Side-chain replacements in a minibinder modelled against FlhA

The starting design was a 76-residue, three-helix minibinder directed at FlhA, a flagellar biosynthesis component from Eubacteriales.

Target sequence, possibly a single domain: MEKVRASLKRTITRMYCEDGNMKVITLDAGLERTMVNSLARGENGLYLALSPELLQSLIRQVAEESRKFNNLSSPPLILTSQVMRIHFYHLIEQFYPNVRVLSFNEVASNVQIQAIGSLRLEDDLEEKGTA

Starting binder sequence: SRRAKKLEEKAKKFGEKAEKSGDPYKAYRAFQLAFAMLMLLREEEEEEEDEELEELIKEAKRLVKKYAKLYKKLLQ

The two are predicted to dock like this:
Amino acid sequence: MEKVRASLKRTITRMYCEDGNMKVITLDAGLERTMVNSLARGENGLYLALSPELLQSLIRQVAEESRKFNNLSSPPLILTSQVMRIHFYHLIEQFYPNVRVLSFNEVASNVQIQAIGSLRLEDDLEEKGTA
Amino acid sequence: SRRAKKLEEKAKKFGEKAEKSGDPYKAYRAFQLAFAMLMLLREEEEEEEDEELEELIKEAKRLVKKYAKLYKKLLQ
């Protein structure tokens, strides 16, 4: 167990770190609490039963925050709690398959985590203007 | 745009199942897929302009609204 997890953490570090610094998008605590409370039982297990408005807001935020990685060697990287990682990954994989989702326990302890963006609750019930 | 058409097909399949079964999860899946279709098409539009793309975007928007409404209805 320990050797396997150490090897996985080192591989993850090599893939996403620059100079011992891992740039990430984080989840605001309010958003994460809302997401945990939104887990519902479906026919195929648990799913995030977010309101359509929240899902639309979240996906737009992911796209917007991911642009911060355009000039970086790392792909867009979202850091979540261990509990949320798989559910959040399944939520966004249909939209942005190149965005990576990690939990805190998948990152080596000697890595400096730099939050360059965050996903948050936005109580925006109006659709944003688009062309 | 083959990916957008595949997403559309899947969304409509879940939507039909949701309407027949009343299962809110299936409506939610239909909504997610329609919204993914819309986001994909908007990214393609940024790269190239295309009249067929504009029509697909209109259809994706229609499906997003349809399945969001269906999902909210079935949650009641």

Every structure and binding outcome described here was computed rather than measured.

The binder sat mainly on its second helix. Its Tyr25 and Tyr28 lay against a target strand at Tyr47, while its Phe31, Gln32, Phe35, Ala36 and Met39 covered target Pro52, Leu55, Gln56, Ile59 and Phe95. The binder's third helix rested on target Pro52, and its Lys26 and Lys72 formed salt bridges with target Glu43 and Glu53, respectively.

1. Y25H+F35Y ranked about level with the starting design and was not kept. In the binder's second helix, His25 still packed on target Tyr47, and Tyr35 met target Gln56, Ile59 and Phe95 as phenylalanine had. Both replacements retained a flat ring, which may explain the tolerance.

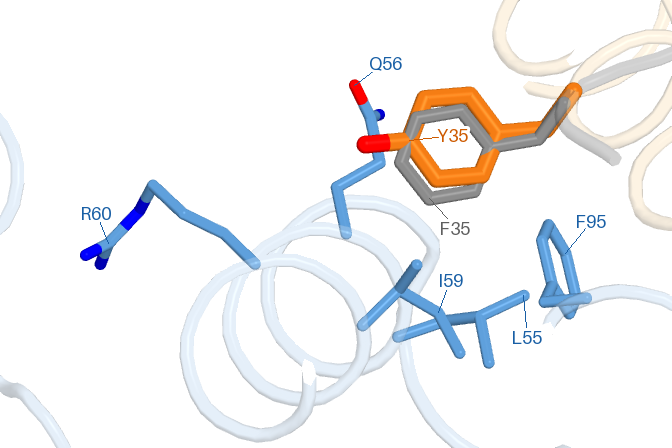
F35Y near target Gln56, Ile59 and Phe95, with the old side chain gray, the new one orange and target residues blue. Only one of the repeated predictions is pictured each time, with dashes for its possible hydrogen bonds; the description keeps to bonds found in a majority of the models.

2. A36V ranked far worse than the starting design. Binder Ala36 had packed on target Phe95 from the second helix, but with valine no reliable binding arrangement was predicted. The branched side chain may have been too bulky for these surroundings.

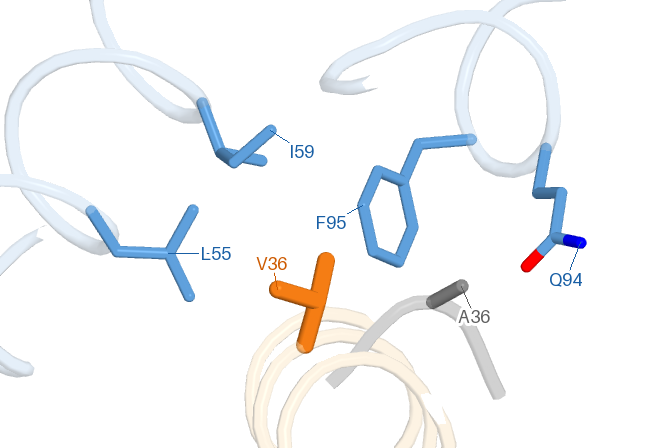
A36V beside target Leu55, Ile59 and Phe95.

3. S1M+E16R+A36V also brought a large predicted loss and left the binder's placement uncertain. Neither Ser1, at the binder's N-terminus, nor Glu16, in its first helix, had made steady target contact. Replacing them did not offset the valine, which had been enough to cause such a loss alone.

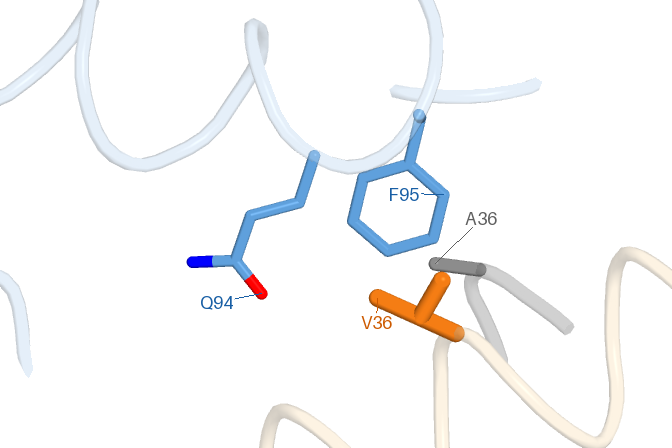
A36V with target Gln94 and Phe95.

4. R3H+R42Q improved the modelled interface and became the best design so far. Arg3, in the binder's first helix, had only grazed target Pro97, and Arg42, in the second, had no steady partner. Neither new residue made a lasting contact, so the contacts did not explain the gain.

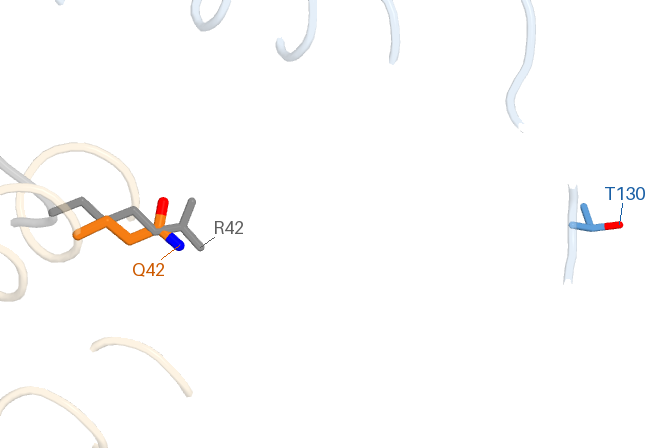
R42Q with target Thr130.

5. Y28Q+E49P outperformed design 4 in silico and was carried forward. Binder Tyr28 had packed on target Tyr47, Ala49 and Leu50 and hydrogen-bonded to the backbone of Leu48 and Leu50. Gln28 kept the Tyr47 contact and the Leu48 bond and reached Leu55, while binder Tyr71 took over the packing and bonding at Leu50. The slimmer side chain may have made room for Tyr71, although a contribution from Pro49, in a binder loop without steady target contact, could not be excluded.

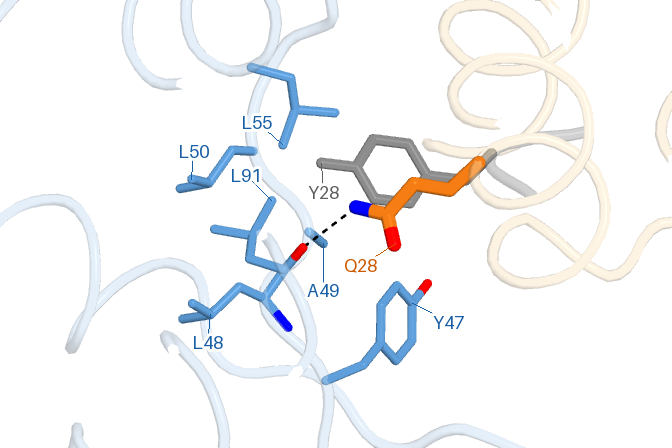
Y28Q among target Tyr47, Leu48, Leu50 and Leu55.

6. Q32M+A68P scored far below design 5. Binder Gln32 had lightly brushed target Leu55, Leu91 and Phe95, and binder Ala68 had packed on target Pro52; the variant could not be placed with confidence. Proline lacks the backbone NH needed within a helix and may have distorted the third helix, but the replacements were not separated.

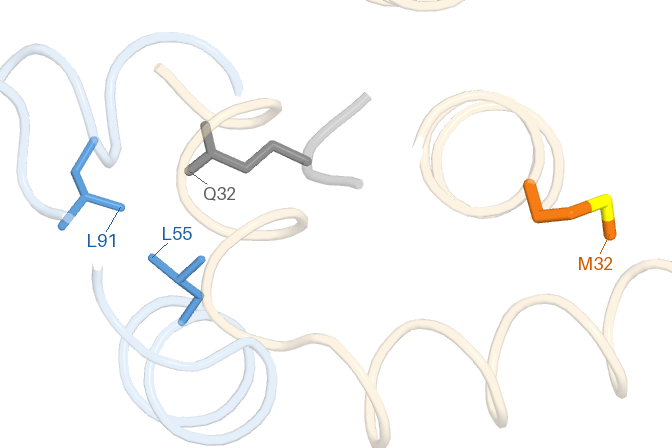
Q32M near target Leu55 and Leu91, with the variant overlaid on the earlier design's pose.

7. R29M+L33G+A36V gave a predicted gain over design 5 and became the best design so far. In the binder's second helix, Met29 packed on target Leu91 and Gln94, where arginine had found no steady partner. Gly33 only grazed target Phe95, as leucine had grazed Gln94, and position 36 exchanged target Phe95 for Tyr96. The binder's first helix joined in, with Leu7 and Lys10 on target Phe95 and Lys10 bonded to the Gln94 backbone, while binder Phe35 and Met39 left Phe95. Removing the leucine may have opened room for this rearrangement and for the previously unfavorable valine, although no replacement could be credited individually.

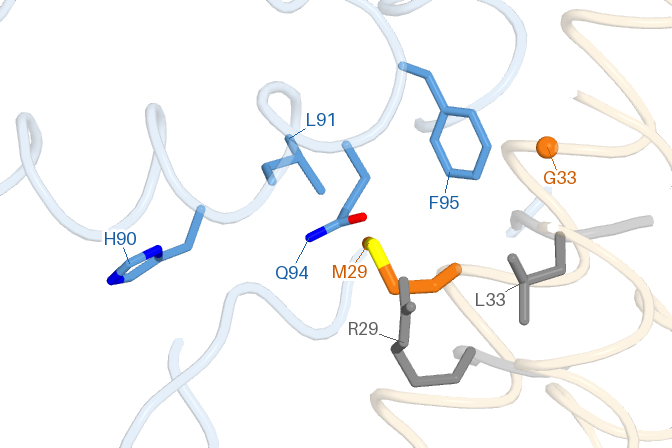
R29M and L33G facing target Leu91, Gln94 and Phe95.

8. P24L caused the modelled interface to deteriorate sharply relative to design 7. Leucine packed on target Tyr47 as proline had, but binder Asp23 lost its packing on target Glu43, and binder Phe14 left target Gln94. Proline often suits the start of a helix and may have fixed the geometry there in the binder's second helix.

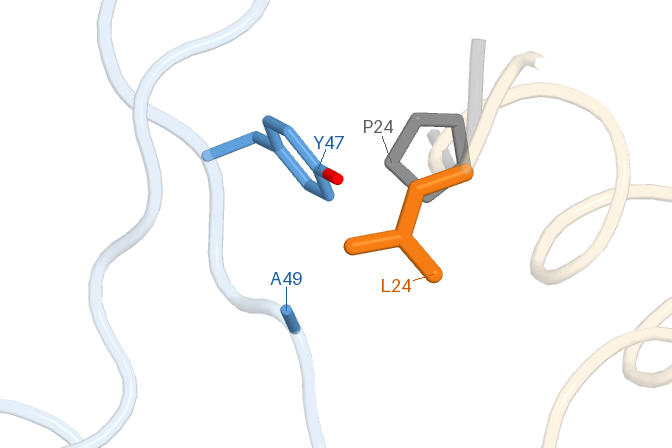
P24L next to target Tyr47 and Ala49.

9. L7W underperformed design 7 in silico. Tryptophan, in the binder's first helix, kept leucine's contact with target Phe95 and added Gln94. However, binder Lys10 lost its hold on both, and binder Pro24 left target Tyr47. The large ring may have crowded out a useful neighbor.

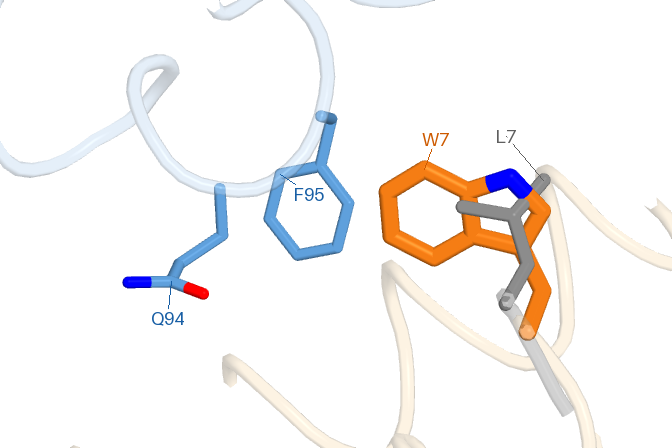
L7W against target Gln94 and Phe95.

10. M29F left the ranking essentially unchanged, and design 7 was retained. This second-helix position kept target Gln94 but traded Leu91 for Phe95. Binder Val36 gained target Ile59, while binder Lys10 and Phe14 lost contacts with the target's Gln94–Phe95 loop. The ring apparently redistributed the packing without net benefit.

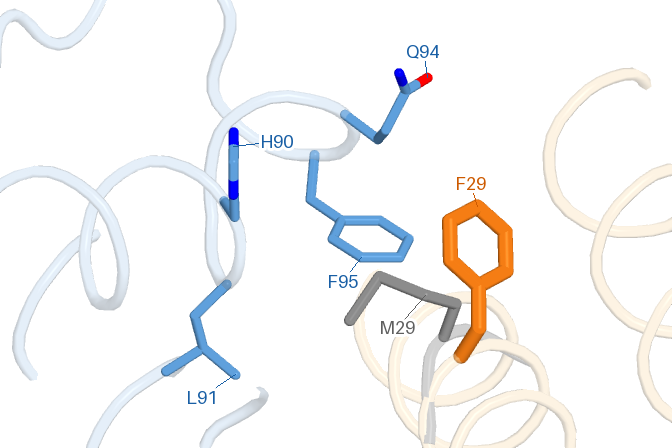
M29F near target Leu91, Gln94 and Phe95.

11. D23E+P24K+F31Y ranked far worse than design 7. Binder Tyr31 stayed on target Pro52 and Leu55 and added hydrogen bonds to Gln56 and the Pro52 backbone. In the loop before the second helix, binder Glu23 lost aspartate's packing on target Glu43 but remained near its like charge, and binder Lys24 scarcely reached target Tyr47. As in design 8, removing the proline may have been costly, and the new bonds did not rescue the combination.

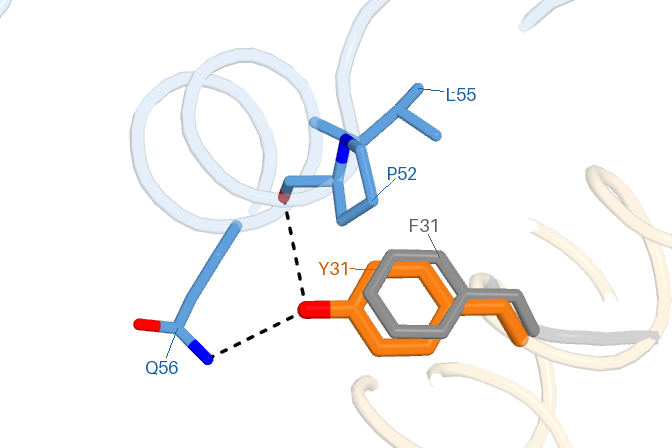
F31Y with target Pro52, Leu55 and Gln56.

12. F14L+F35P produced a large predicted loss against design 7. Binder Phe14 had packed on target Gln94 and Phe95, whereas leucine made no steady contact, and binder Lys10 also disengaged. Binder Pro35 kept target Ile59 but lost Gln56. Both the missing rings and a proline within the main binding helix were plausible causes.

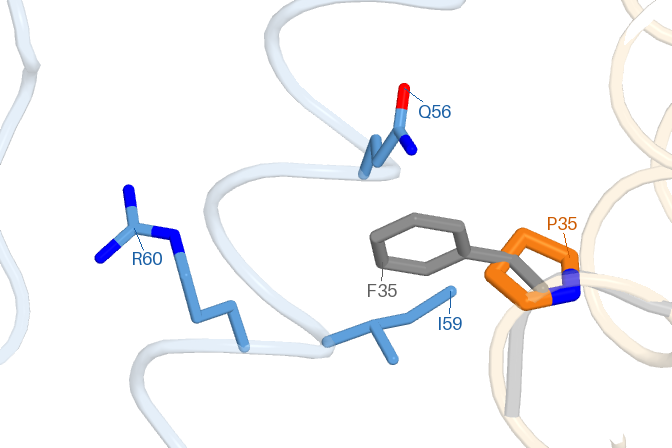
F35P opposite target Gln56, Ile59 and Arg60.

13. M39T scored below design 7. Methionine had reached from the binder's second helix to target Ile59 and Arg60; threonine made no steady contact. No other contacts changed, suggesting that this position needed a long, nonpolar side chain.

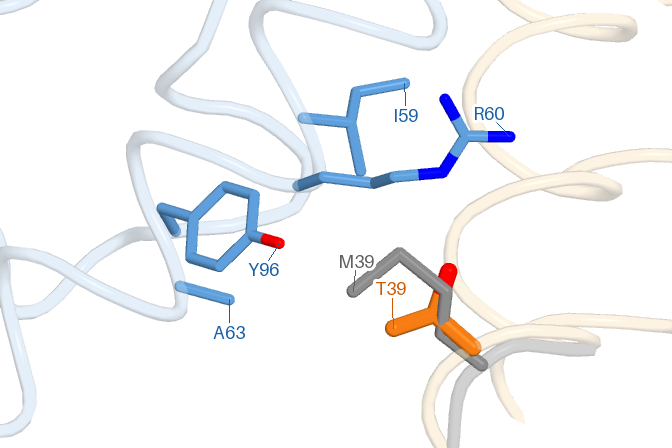
M39T near target Ile59, Arg60 and Ala63.

14. With F14R+L75F, the modelled interface deteriorated relative to design 7. Binder Arg14 still packed on target Phe95 and now hydrogen-bonded to Gln94, while Phe75, in the third helix, packed on target Ala49, which leucine had only grazed. However, binder Leu7 and Lys10 both left the target's Gln94–Phe95 loop, a loss that may have outweighed the additions.

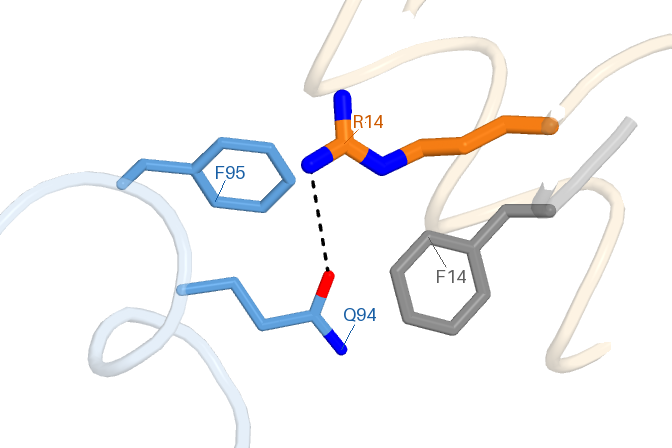
F14R beside target Gln94 and Phe95.

15. F31Q+G33P ranked worse than design 7. In the binder's second helix, Gln31 kept target Pro52 and Leu55 but lost Gln56, while Pro33 packed on target Phe95, which glycine had only brushed. Binder Leu7 left Phe95 and binder Pro24 left target Tyr47, despite gains elsewhere. The lost aromatic surface, helix strain from proline, or both may have been responsible.

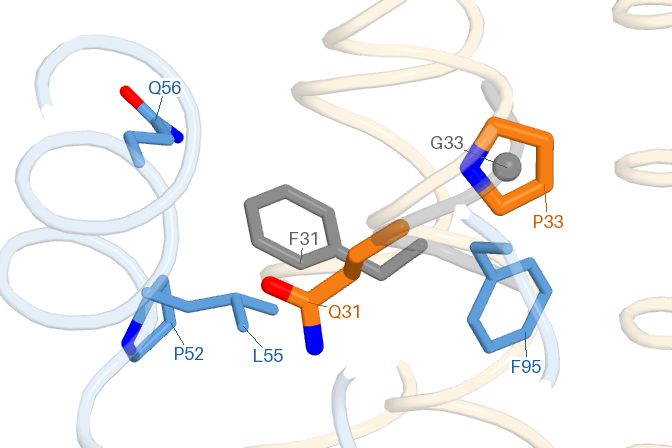
F31Q and G33P with target Pro52, Leu55, Gln56 and Phe95.

16. Q28I+G33I+F35A fell far below design 7 in silico, and the binder shifted on the target. Binder Ile28 packed on target Tyr47 and Ala49 but could not supply glutamine's hydrogen bond to the Leu48 backbone. Binder Ile33 pressed on target Gln94 and Phe95, and Ala35 gave up phenylalanine's packing on target Gln56 and Ile59, keeping only a bond from its backbone to Gln56. Adding bulk at one point of the helix while removing it at another may have displaced the binder.

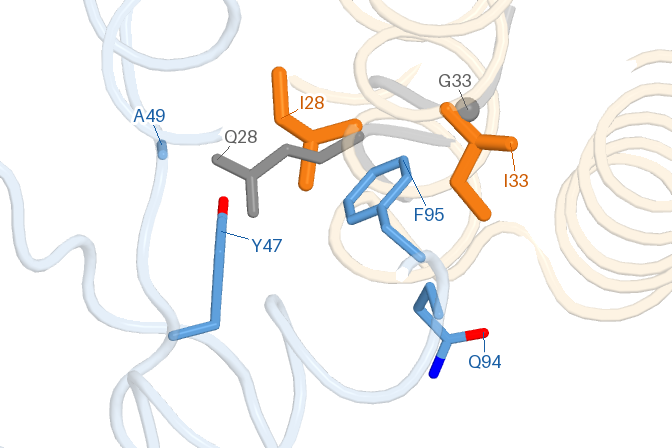
Q28I and G33I near target Tyr47, Ala49, Gln94 and Phe95, with the old binder overlaid on the new pose.

17. Q32V scored above design 7 and became the best design so far. Binder Gln32 had packed on target Ile59 and Phe95 and hydrogen-bonded to the Leu91 backbone. Valine gave up that bond, kept both packing partners and added Leu55. Elsewhere, binder Asp23 bonded to the backbone of target Glu43, binder Leu75 packed on target Ala49, and binder Lys72 lost its salt bridge to target Glu53. A compact nonpolar side chain apparently suited this hydrophobic patch better than an amide.

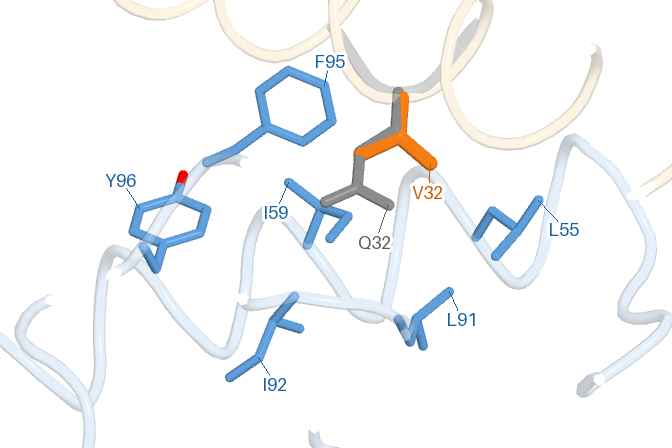
Q32V among target Leu55, Ile59, Leu91 and Phe95.

18. F14H+V32I made no appreciable predicted difference, and design 17 was retained. Binder His14 replaced packing on target Gln94 with a hydrogen bond, while binder Ile32 kept target Ile59 and Phe95 and exchanged Leu55 for Leu91. Binder Met29 gained Phe95 as Leu7 and Lys10 lost it. These changes appeared to balance.

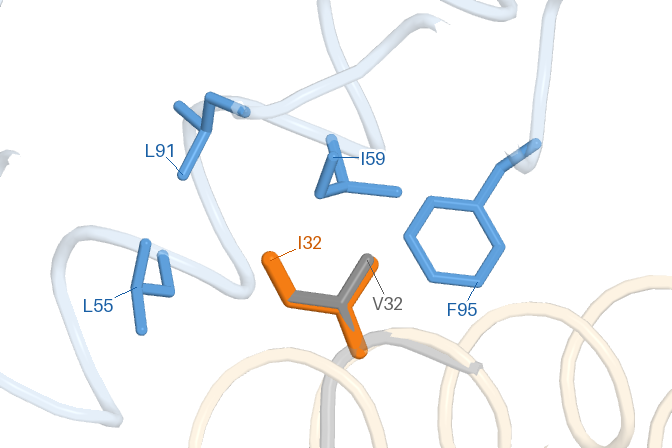
V32I with target Leu55, Ile59, Leu91 and Phe95.

19. Y25F ranked on a par with design 17 and was not adopted. Phenylalanine preserved this second-helix position's packing on target Tyr47 but lost the hydrogen bond to the backbone of target His90. Together with design 1, this suggested that the ring mattered more than its hydroxyl.

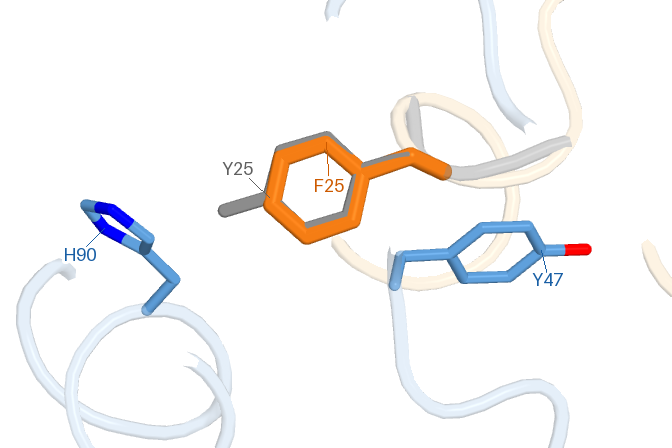
Y25F near target Tyr47 and His90.

Design 17 was the best overall. It carried R3H+Y28Q+R29M+Q32V+L33G+A36V+R42Q+E49P, had a confidently predicted interface and ranked far better than the start.

Final binder sequence: SRHAKKLEEKAKKFGEKAEKSGDPYKAQMAFVGAFVMLMLLQEEEEEEPDEELEELIKEAKRLVKKYAKLYKKLLQ

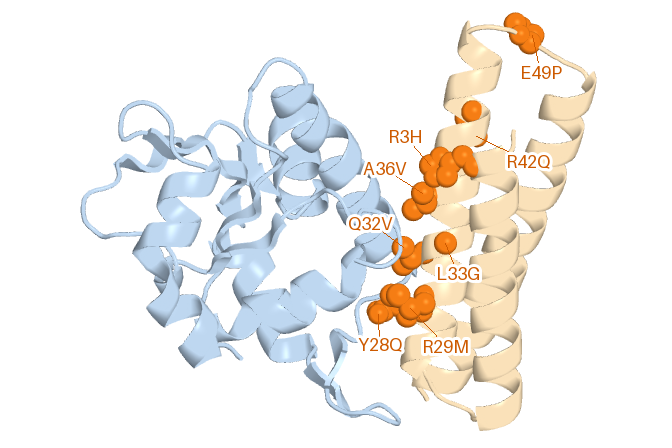
The final complex, with the target pale blue, the binder pale orange and side chains that differ from the start shown as orange spheres.

Overall, the predictions favored a binder helix laying nonpolar side chains across target Pro52, Leu55, Ile59, Leu91 and Phe95. On the binder, this meant a compact branched residue at 32, a long one at 39, methionine or phenylalanine at 29, and aromatic rings at 31 and 35, although the last two were changed only in combinations. Val36 was favorable only in a later background that included Met29 and Gly33. Along the target's Tyr47–Leu50 stretch, the favored arrangement had binder Pro24 and a ring at 25 on Tyr47, with binder Gln28 and Tyr71 hydrogen-bonding to the backbone. Binder Leu7, Lys10 and Phe14 covered the target's Gln94–Phe95 loop.

The predictions disfavored replacing binder Pro24, shortening Met39 to threonine and enlarging Leu7 to tryptophan, as well as combinations that put proline within a binding helix or refilled position 33. Extra hydrogen bonds were no assurance of a predicted gain when established packing was lost.